# Reshaping a minibinder against ribonuclease HI

The target was ribonuclease HI from the Patescibacteria group, a type of enzyme that cuts the RNA strand of RNA–DNA hybrids. The site spanned helices and loops, with a hydrophobic patch bordered by polar and mostly positive side chains.

Target sequence: MRFTIYGDGGSRGNPGPAGSGAIVRDESGETVLTVSEFLGVATNNVAEYTAILRALERLSDHLGKNAKEADIRVCMDSMLVVKQMRSEWKLKHPGLKPLAARVGELVTHFNTVSFEHVYRDFNKDADRLANEAMDRGA

Starting minibinder, 68 residues: QSLKELLPEEEQDEFDIDAEDAFEGLERLFNRIEDLAKENGASEEFFRELEEMRKEVEKFFDPLLPVR

The two are predicted to dock like this:
Amino acid sequence: MRFTIYGDGGSRGNPGPAGSGAIVRDESGETVLTVSEFLGVATNNVAEYTAILRALERLSDHLGKNAKEADIRVCMDSMLVVKQMRSEWKLKHPGLKPLAARVGELVTHFNTVSFEHVYRDFNKDADRLANEAMDRGA
Amino acid sequence: QSLKELLPEEEQDEFDIDAEDAFEGLERLFNRIEDLAKENGASEEFFRELEEMRKEVEKFFDPLLPVR
Repeated sequence: MRFTIYGDGGSRGNPGPAGSGAIVRDESGETVLTVSEFLGVATNNVAEYTAILRALERLSDHLGKNAKEADIRVCMDSMLVVKQMRSEWKLKHPGLKPLAARVGELVTHFNTVSFEHVYRDFNKDADRLANEAMDRGA
Repeated sequence: QSLKELLPEEEQDEFDIDAEDAFEGLERLFNRIEDLAKENGASEEFFRELEEMRKEVEKFFDPLLPVR
């Protein structure tokens, strides 16, 4: 089984009202689940990490025992986050370390998880879901 | 030997956080510039130049943030 996760986060101010958005698709391109979560006041990077954390968490719950047979491709338009998730760049901010650690734990639920950069034009659904969360304020 | 390693160890963590913040800020700035350019009908050449600048910034930061 293969799934693609598109994740994005945003804040209005950094920090400021923040939202996390993600969409999970199967091999046929069908939507399996979405994330649109208001975070209150947070930084842009907290919102981006939270988007991926929540998407992996919900996908793991959705697949149950089958998660260990799934290959996950995670796509984000933040080069910083992608490089940090791939262990190519250091992650030093104390507020991000717990989120990255939880993502690392969730990765072990699946057969494989990869992180890659995509251009913002190919991440519009995740961006929209994050903005919808910020617009709701809840 | 990277320039950061000339710093006292306690200052190396501050340097890493500063570099992380600087890259994030530039990435956000490039995103804002890209959005304004799209809204104002900028040429394909402008977007190619912007992408090249993003790549040059990434290249500059590679030795500042490596895991190893």

The binder laid two helices and a tail across the target's Met79, Leu80 and Trp89, while its acidic residues met the target's Lys83, Lys90, Lys92 and Arg120. Each candidate was made from the best design so far, the working design, and compared with it. All structures and binding effects here were computed, not observed.

## F46A

The binder's Phe46, in the second helix, had no stable contact with the target. Replacing it with alanine left predicted binding about the same. Ala46 made no contact either, suggesting that the interface did not depend on this ring. Phe46 stayed.

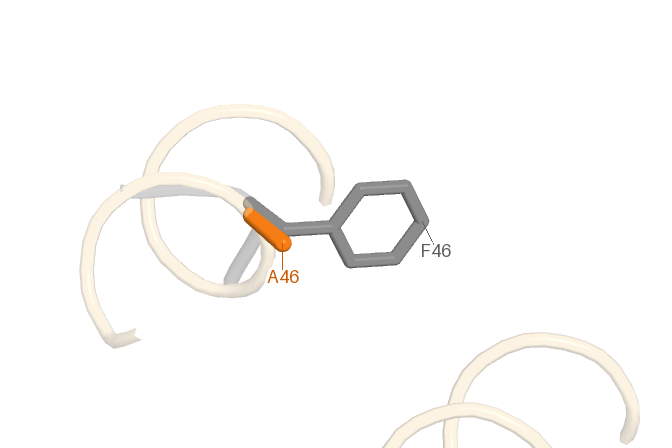
F46A, with the old side chain gray and the new one orange; target residues, blue in other close-ups, are too distant to appear. The close-ups each come from a single predicted structure, whose polar contacts are dashed; only those that persist from model to model count as bonds in the text.

## N31Q

In the first helix, Asn31 rested against the target's Arg120 and hydrogen-bonded to it through its own backbone. Lengthening it to glutamine was predicted to impair binding greatly. Gln31 reached the target's Asp77 backbone, but Arg120 lost both that hydrogen bond and its salt bridge with the binder's Glu34. The extra length may have disturbed the arginine's placement.

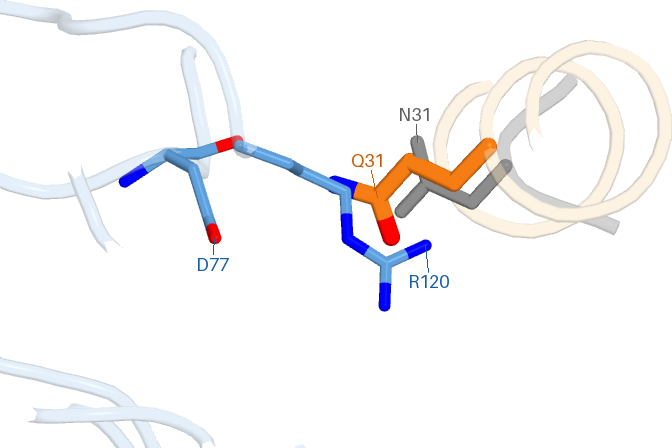
N31Q beside the target's Asp77 and Arg120.

## E20K

Glu20, in the first helix, touched the target's Leu80 and His93 and hydrogen-bonded to Gln84 and the Lys92 backbone. With lysine there, predicted binding was severely impaired. No reliable pose emerged, so repulsion from the target's nearby lysines is only a plausible explanation.

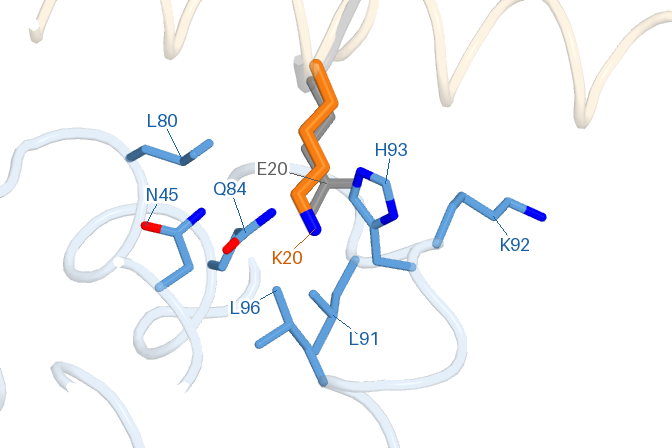
E20K laid onto the earlier pose, near the target's Leu80, Gln84, Lys92 and His93.

## F23Y/E58Y/V67W

All three replaced residues touched the target's Trp89. First-helix Phe23 also met Met79 and Leu80, second-helix Glu58 met Met79 and formed a salt bridge with Lys83, and Val67 in the tail lay against Ser87 and Glu88.

Together, the replacements made little difference to predicted binding and were not kept. Both tyrosines retained their neighbors, while Trp67 traded Trp89 for Lys90 and preserved a backbone hydrogen bond to Glu88. Losses elsewhere, including the binder's Phe61 contact with Trp89, may have offset any gains.

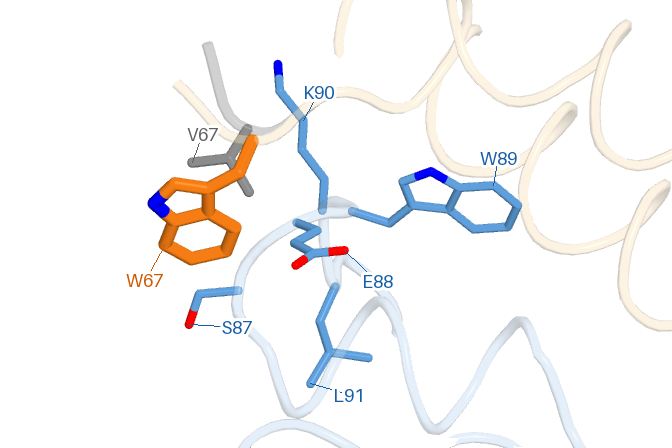
V67W among the target's Ser87, Glu88, Trp89 and Lys90.

## F23Y

This candidate only added a hydroxyl to Phe23, which sat on the hydrophobic patch. Modelled binding was essentially unchanged, and phenylalanine stayed. Tyr23 held the target's Leu80 and Trp89 but not Met79, so either ring seemed adequate.

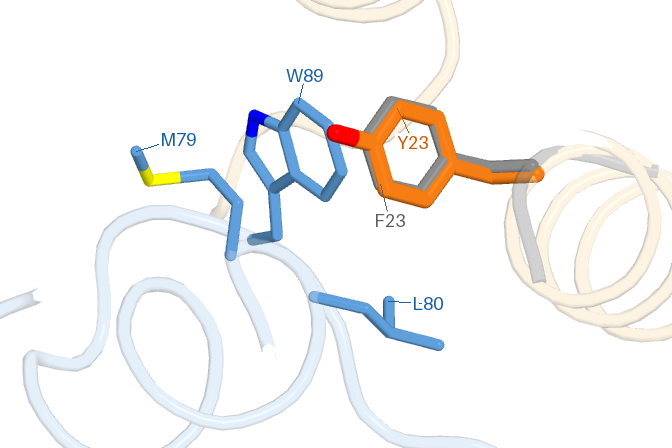
F23Y against the target's Met79, Leu80 and Trp89.

## F61L

Phe61, in the second helix, leaned on the target's Trp89. Leucine was predicted to impair binding. It made no lasting target contact, probably because the smaller side chain could not reach the tryptophan as the broad aromatic ring had.

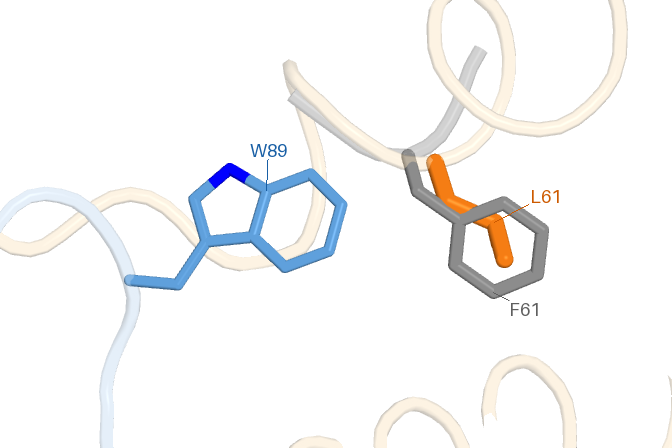
F61L near the target's Trp89.

## E20D/D35L/F61D

These replacements shortened Glu20 beside the target's His93, removed Asp35's salt bridge to Arg120, and put a charge where Phe61 met Trp89. A large impairment of binding was predicted, and the binder could not be placed confidently. Losing the ring may have contributed, as F61L suggested, but the effects could not be separated.

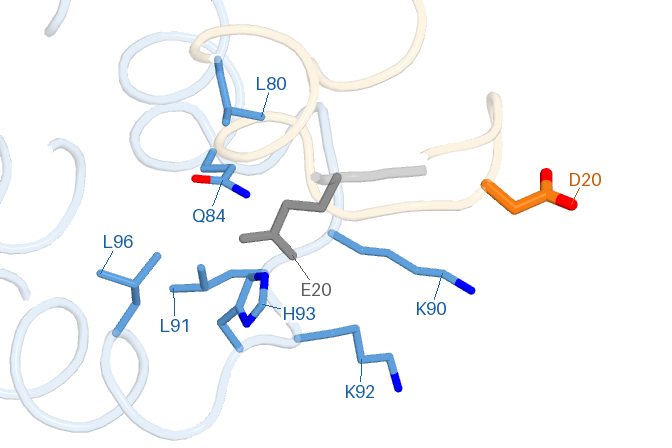
E20D laid onto the earlier pose, near the target's Gln84, Lys92 and His93.

## E58V

Glu58 paired with the target's Lys83 but also lay against Met79 and Trp89. Valine was predicted to improve binding, and this candidate became the working design. Val58 gave up the salt bridge and kept both hydrophobic neighbors. A compact nonpolar group probably suited the patch better than a carboxylate, which is costly to shield from water.

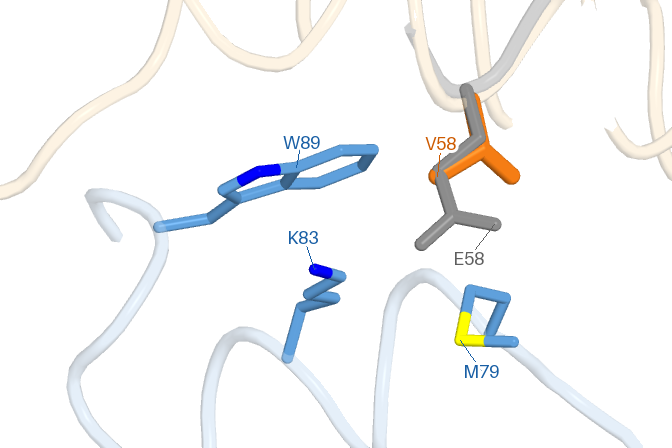
E58V with the target's Met79, Lys83 and Trp89.

## D13L/E20L/D62H

Three binder acids were replaced. Asp13 had paired with the target's Lys92, Glu20 had bonded to Gln84 and the Lys92 backbone, and second-helix Asp62 had engaged Lys83 and Trp89. The combination was predicted to impair binding sharply. Both leucines rested on Lys92, and His62 only grazed Trp89. Losing salt bridges and hydrogen bonds together was the likely cost.

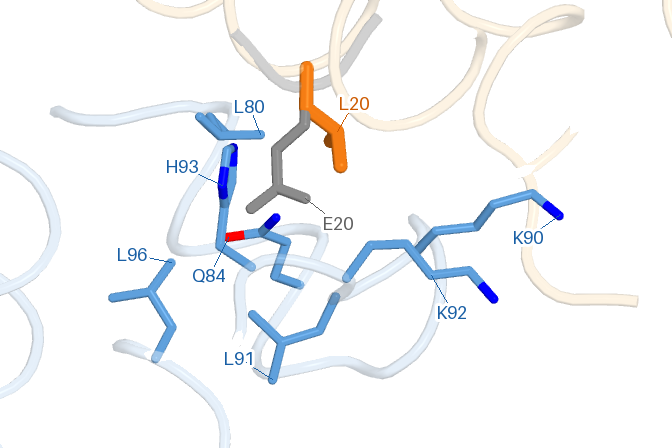
E20L near the target's Gln84, Lys92 and His93.

## E24I

Glu24, in the first helix, hydrogen-bonded to the target's Asn14 and touched Asn45. Isoleucine impaired predicted binding. It nestled against Asn45 and Leu80 but offered no side-chain hydrogen bond, which this asparagine-lined region may prefer.

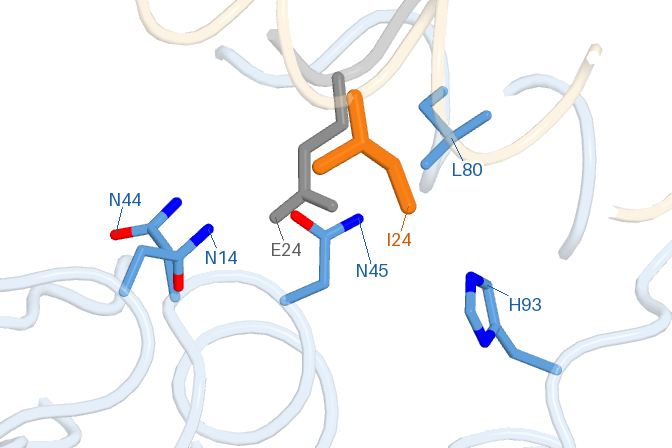
E24I near the target's Asn14, Asn45 and Leu80.

## P63E

Pro63 sat late in the second helix without a persistent target contact. Binding was predicted to improve with glutamate, which joined Val58 in the working design. Glu63 made no steady contact either, although the binder's Glu51 regained a hydrogen bond to the target's Tyr119. Direct contacts did not explain the gain; a more regular helix or extra negative charge might have helped.

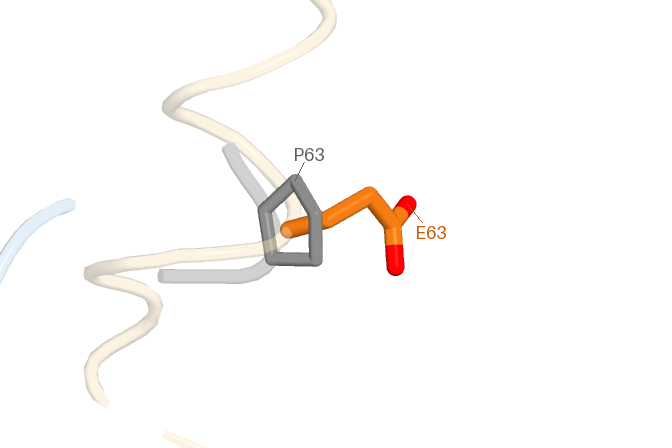
P63E, with no target residue close enough to draw.

## E24Q/P66E/V67D

Glu24 now bonded to the target's Asn14 and Asn45. In the tail, Pro66 brushed the target's Glu88 and Lys90, while Val67 lay along Ser87, Glu88 and Trp89. Replacing all three was predicted to impair binding. Gln24 kept only Asn45, Glu66 remained peripheral, and Asp67 retained its backbone bond but lost Ser87. Placing a charge against Trp89 was one possible cost.

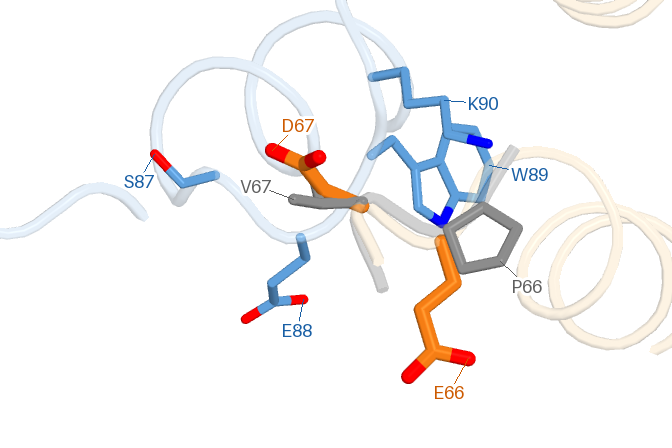
V67D and P66E beside the target's Ser87, Glu88, Trp89 and Lys90.

## G25A

Gly25, in the first helix, did not engage the target. Alanine had no clear effect on predicted binding and was not adopted. It also stayed off the interface, and its greater helix preference apparently added little.

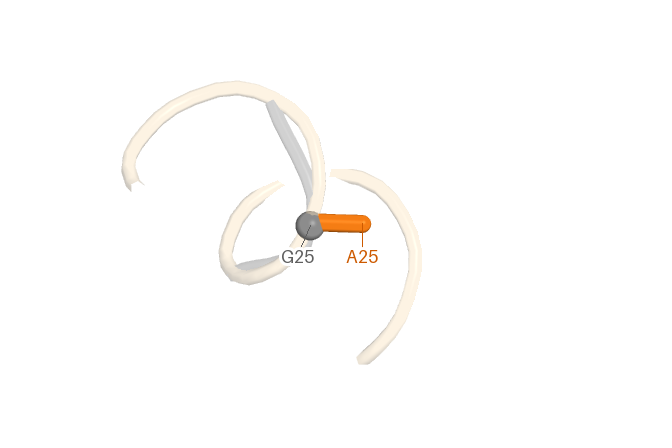
G25A, with no target residue within drawing range.

## E27L

First-helix Glu27 hydrogen-bonded to the target's Ser78 and the Met79 backbone. The prediction for leucine was greatly impaired binding. Leu27 found no stable contact, suggesting that this spot needed a hydrogen-bond acceptor despite the hydrophobic patch next door.

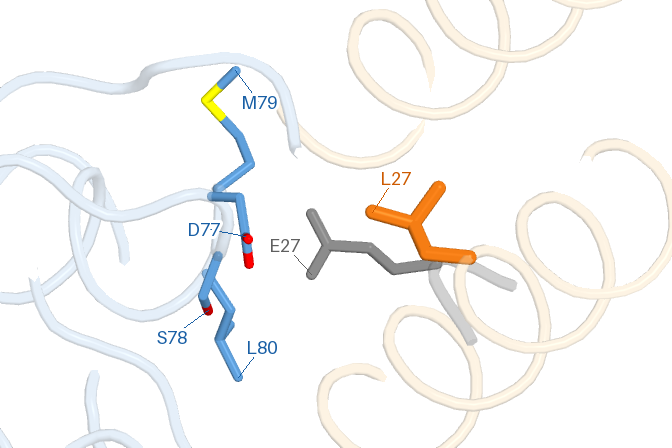
E27L near the target's Ser78 and Met79.

## E20Y/D21N/P66R

Glu20 now bonded to the target's backbone at Lys92 and His93, Asp21 touched His93, and Pro66 skimmed Glu88 and Lys90. This candidate was predicted to impair binding severely. Tyr20 instead hydrogen-bonded to Asn45 and touched Leu80, Gln84, His93 and Leu96, while Asn21 and Arg66 made only glancing contacts. Bulk at position 20 or a positive charge near Lys90 could have outweighed the new packing.

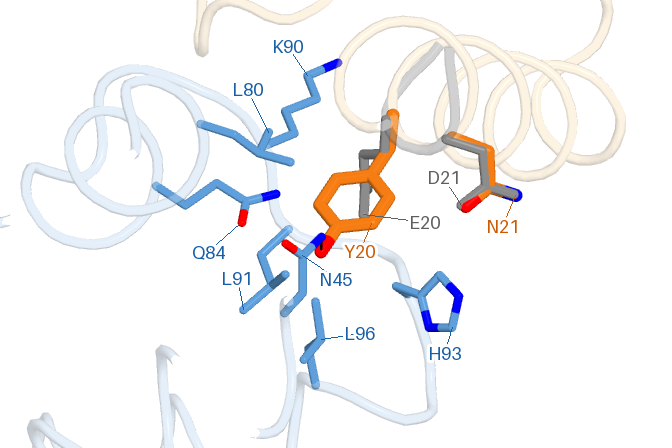
E20Y and D21N among the target's Asn45, Leu80, Gln84, His93 and Leu96.

## P8S/E20S/E24S

Pro8 lay in a binder loop with no regular target contact. Glu20 held the target's loop from Leu91 to His93, and Glu24 bonded to Asn14 and Asn45. Serine at all three was predicted to improve binding, and the replacements were kept.

Ser8 stayed free of the target, Ser20 merely brushed Leu80 and Gln84, and Ser24 kept a hydrogen bond to Asn45. These sparser contacts did not explain the gain. Burying less charge may have helped, but no single replacement could be credited.

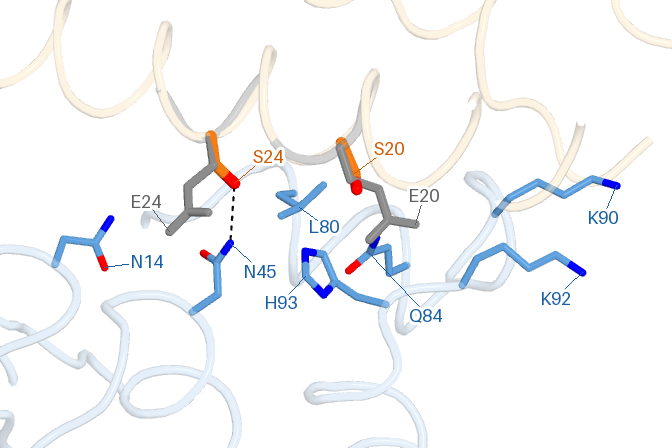
E20S and E24S near the target's Asn14, Asn45, Leu80 and Gln84.

## What this target wants from a binder

The best design carried P8S/E20S/E24S/E58V/P63E. It had a confidently modelled interface and was predicted to bind far better than the start.

Final sequence: QSLKELLSEEEQDEFDIDASDAFSGLERLFNRIEDLAKENGASEEFFRELEEMRKEVVKFFDELLPVR

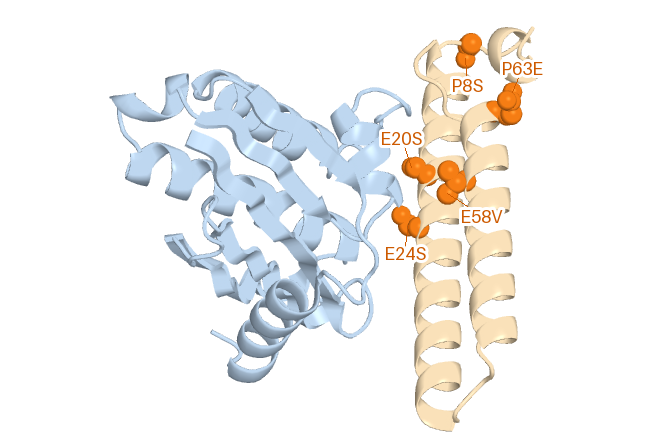
The final complex, with the target pale blue, the binder pale orange and the replaced side chains as orange spheres.

The predictions favored a nonpolar center over the target's Met79, Leu80 and Trp89, with aromatic rings at binder positions 23 and 61 and a compact valine at 58. The binder's Leu65 and Val67 extended that packing and made backbone hydrogen bonds with the target's Lys90 and Glu88.

Around this center, they favored well-placed polar groups: Glu27 at the target's Met79 backbone, Asn31 with Glu34 and Asp35 around Arg120, and Asp13 and Asp62 facing Lys92 and Lys83. Of these, only Glu27 and Asn31 were tested alone. Small serines suited binder positions 20 and 24, at least alongside Ser8, and glutamate was preferred to proline at 63.

The predictions argued against lysine at 20, glutamine at 31, leucine at 61 and hydrophobic replacements at 24 or 27. Combinations that stripped the acids from the target's lysines or put a large hydrophobic group at 20 also fared poorly.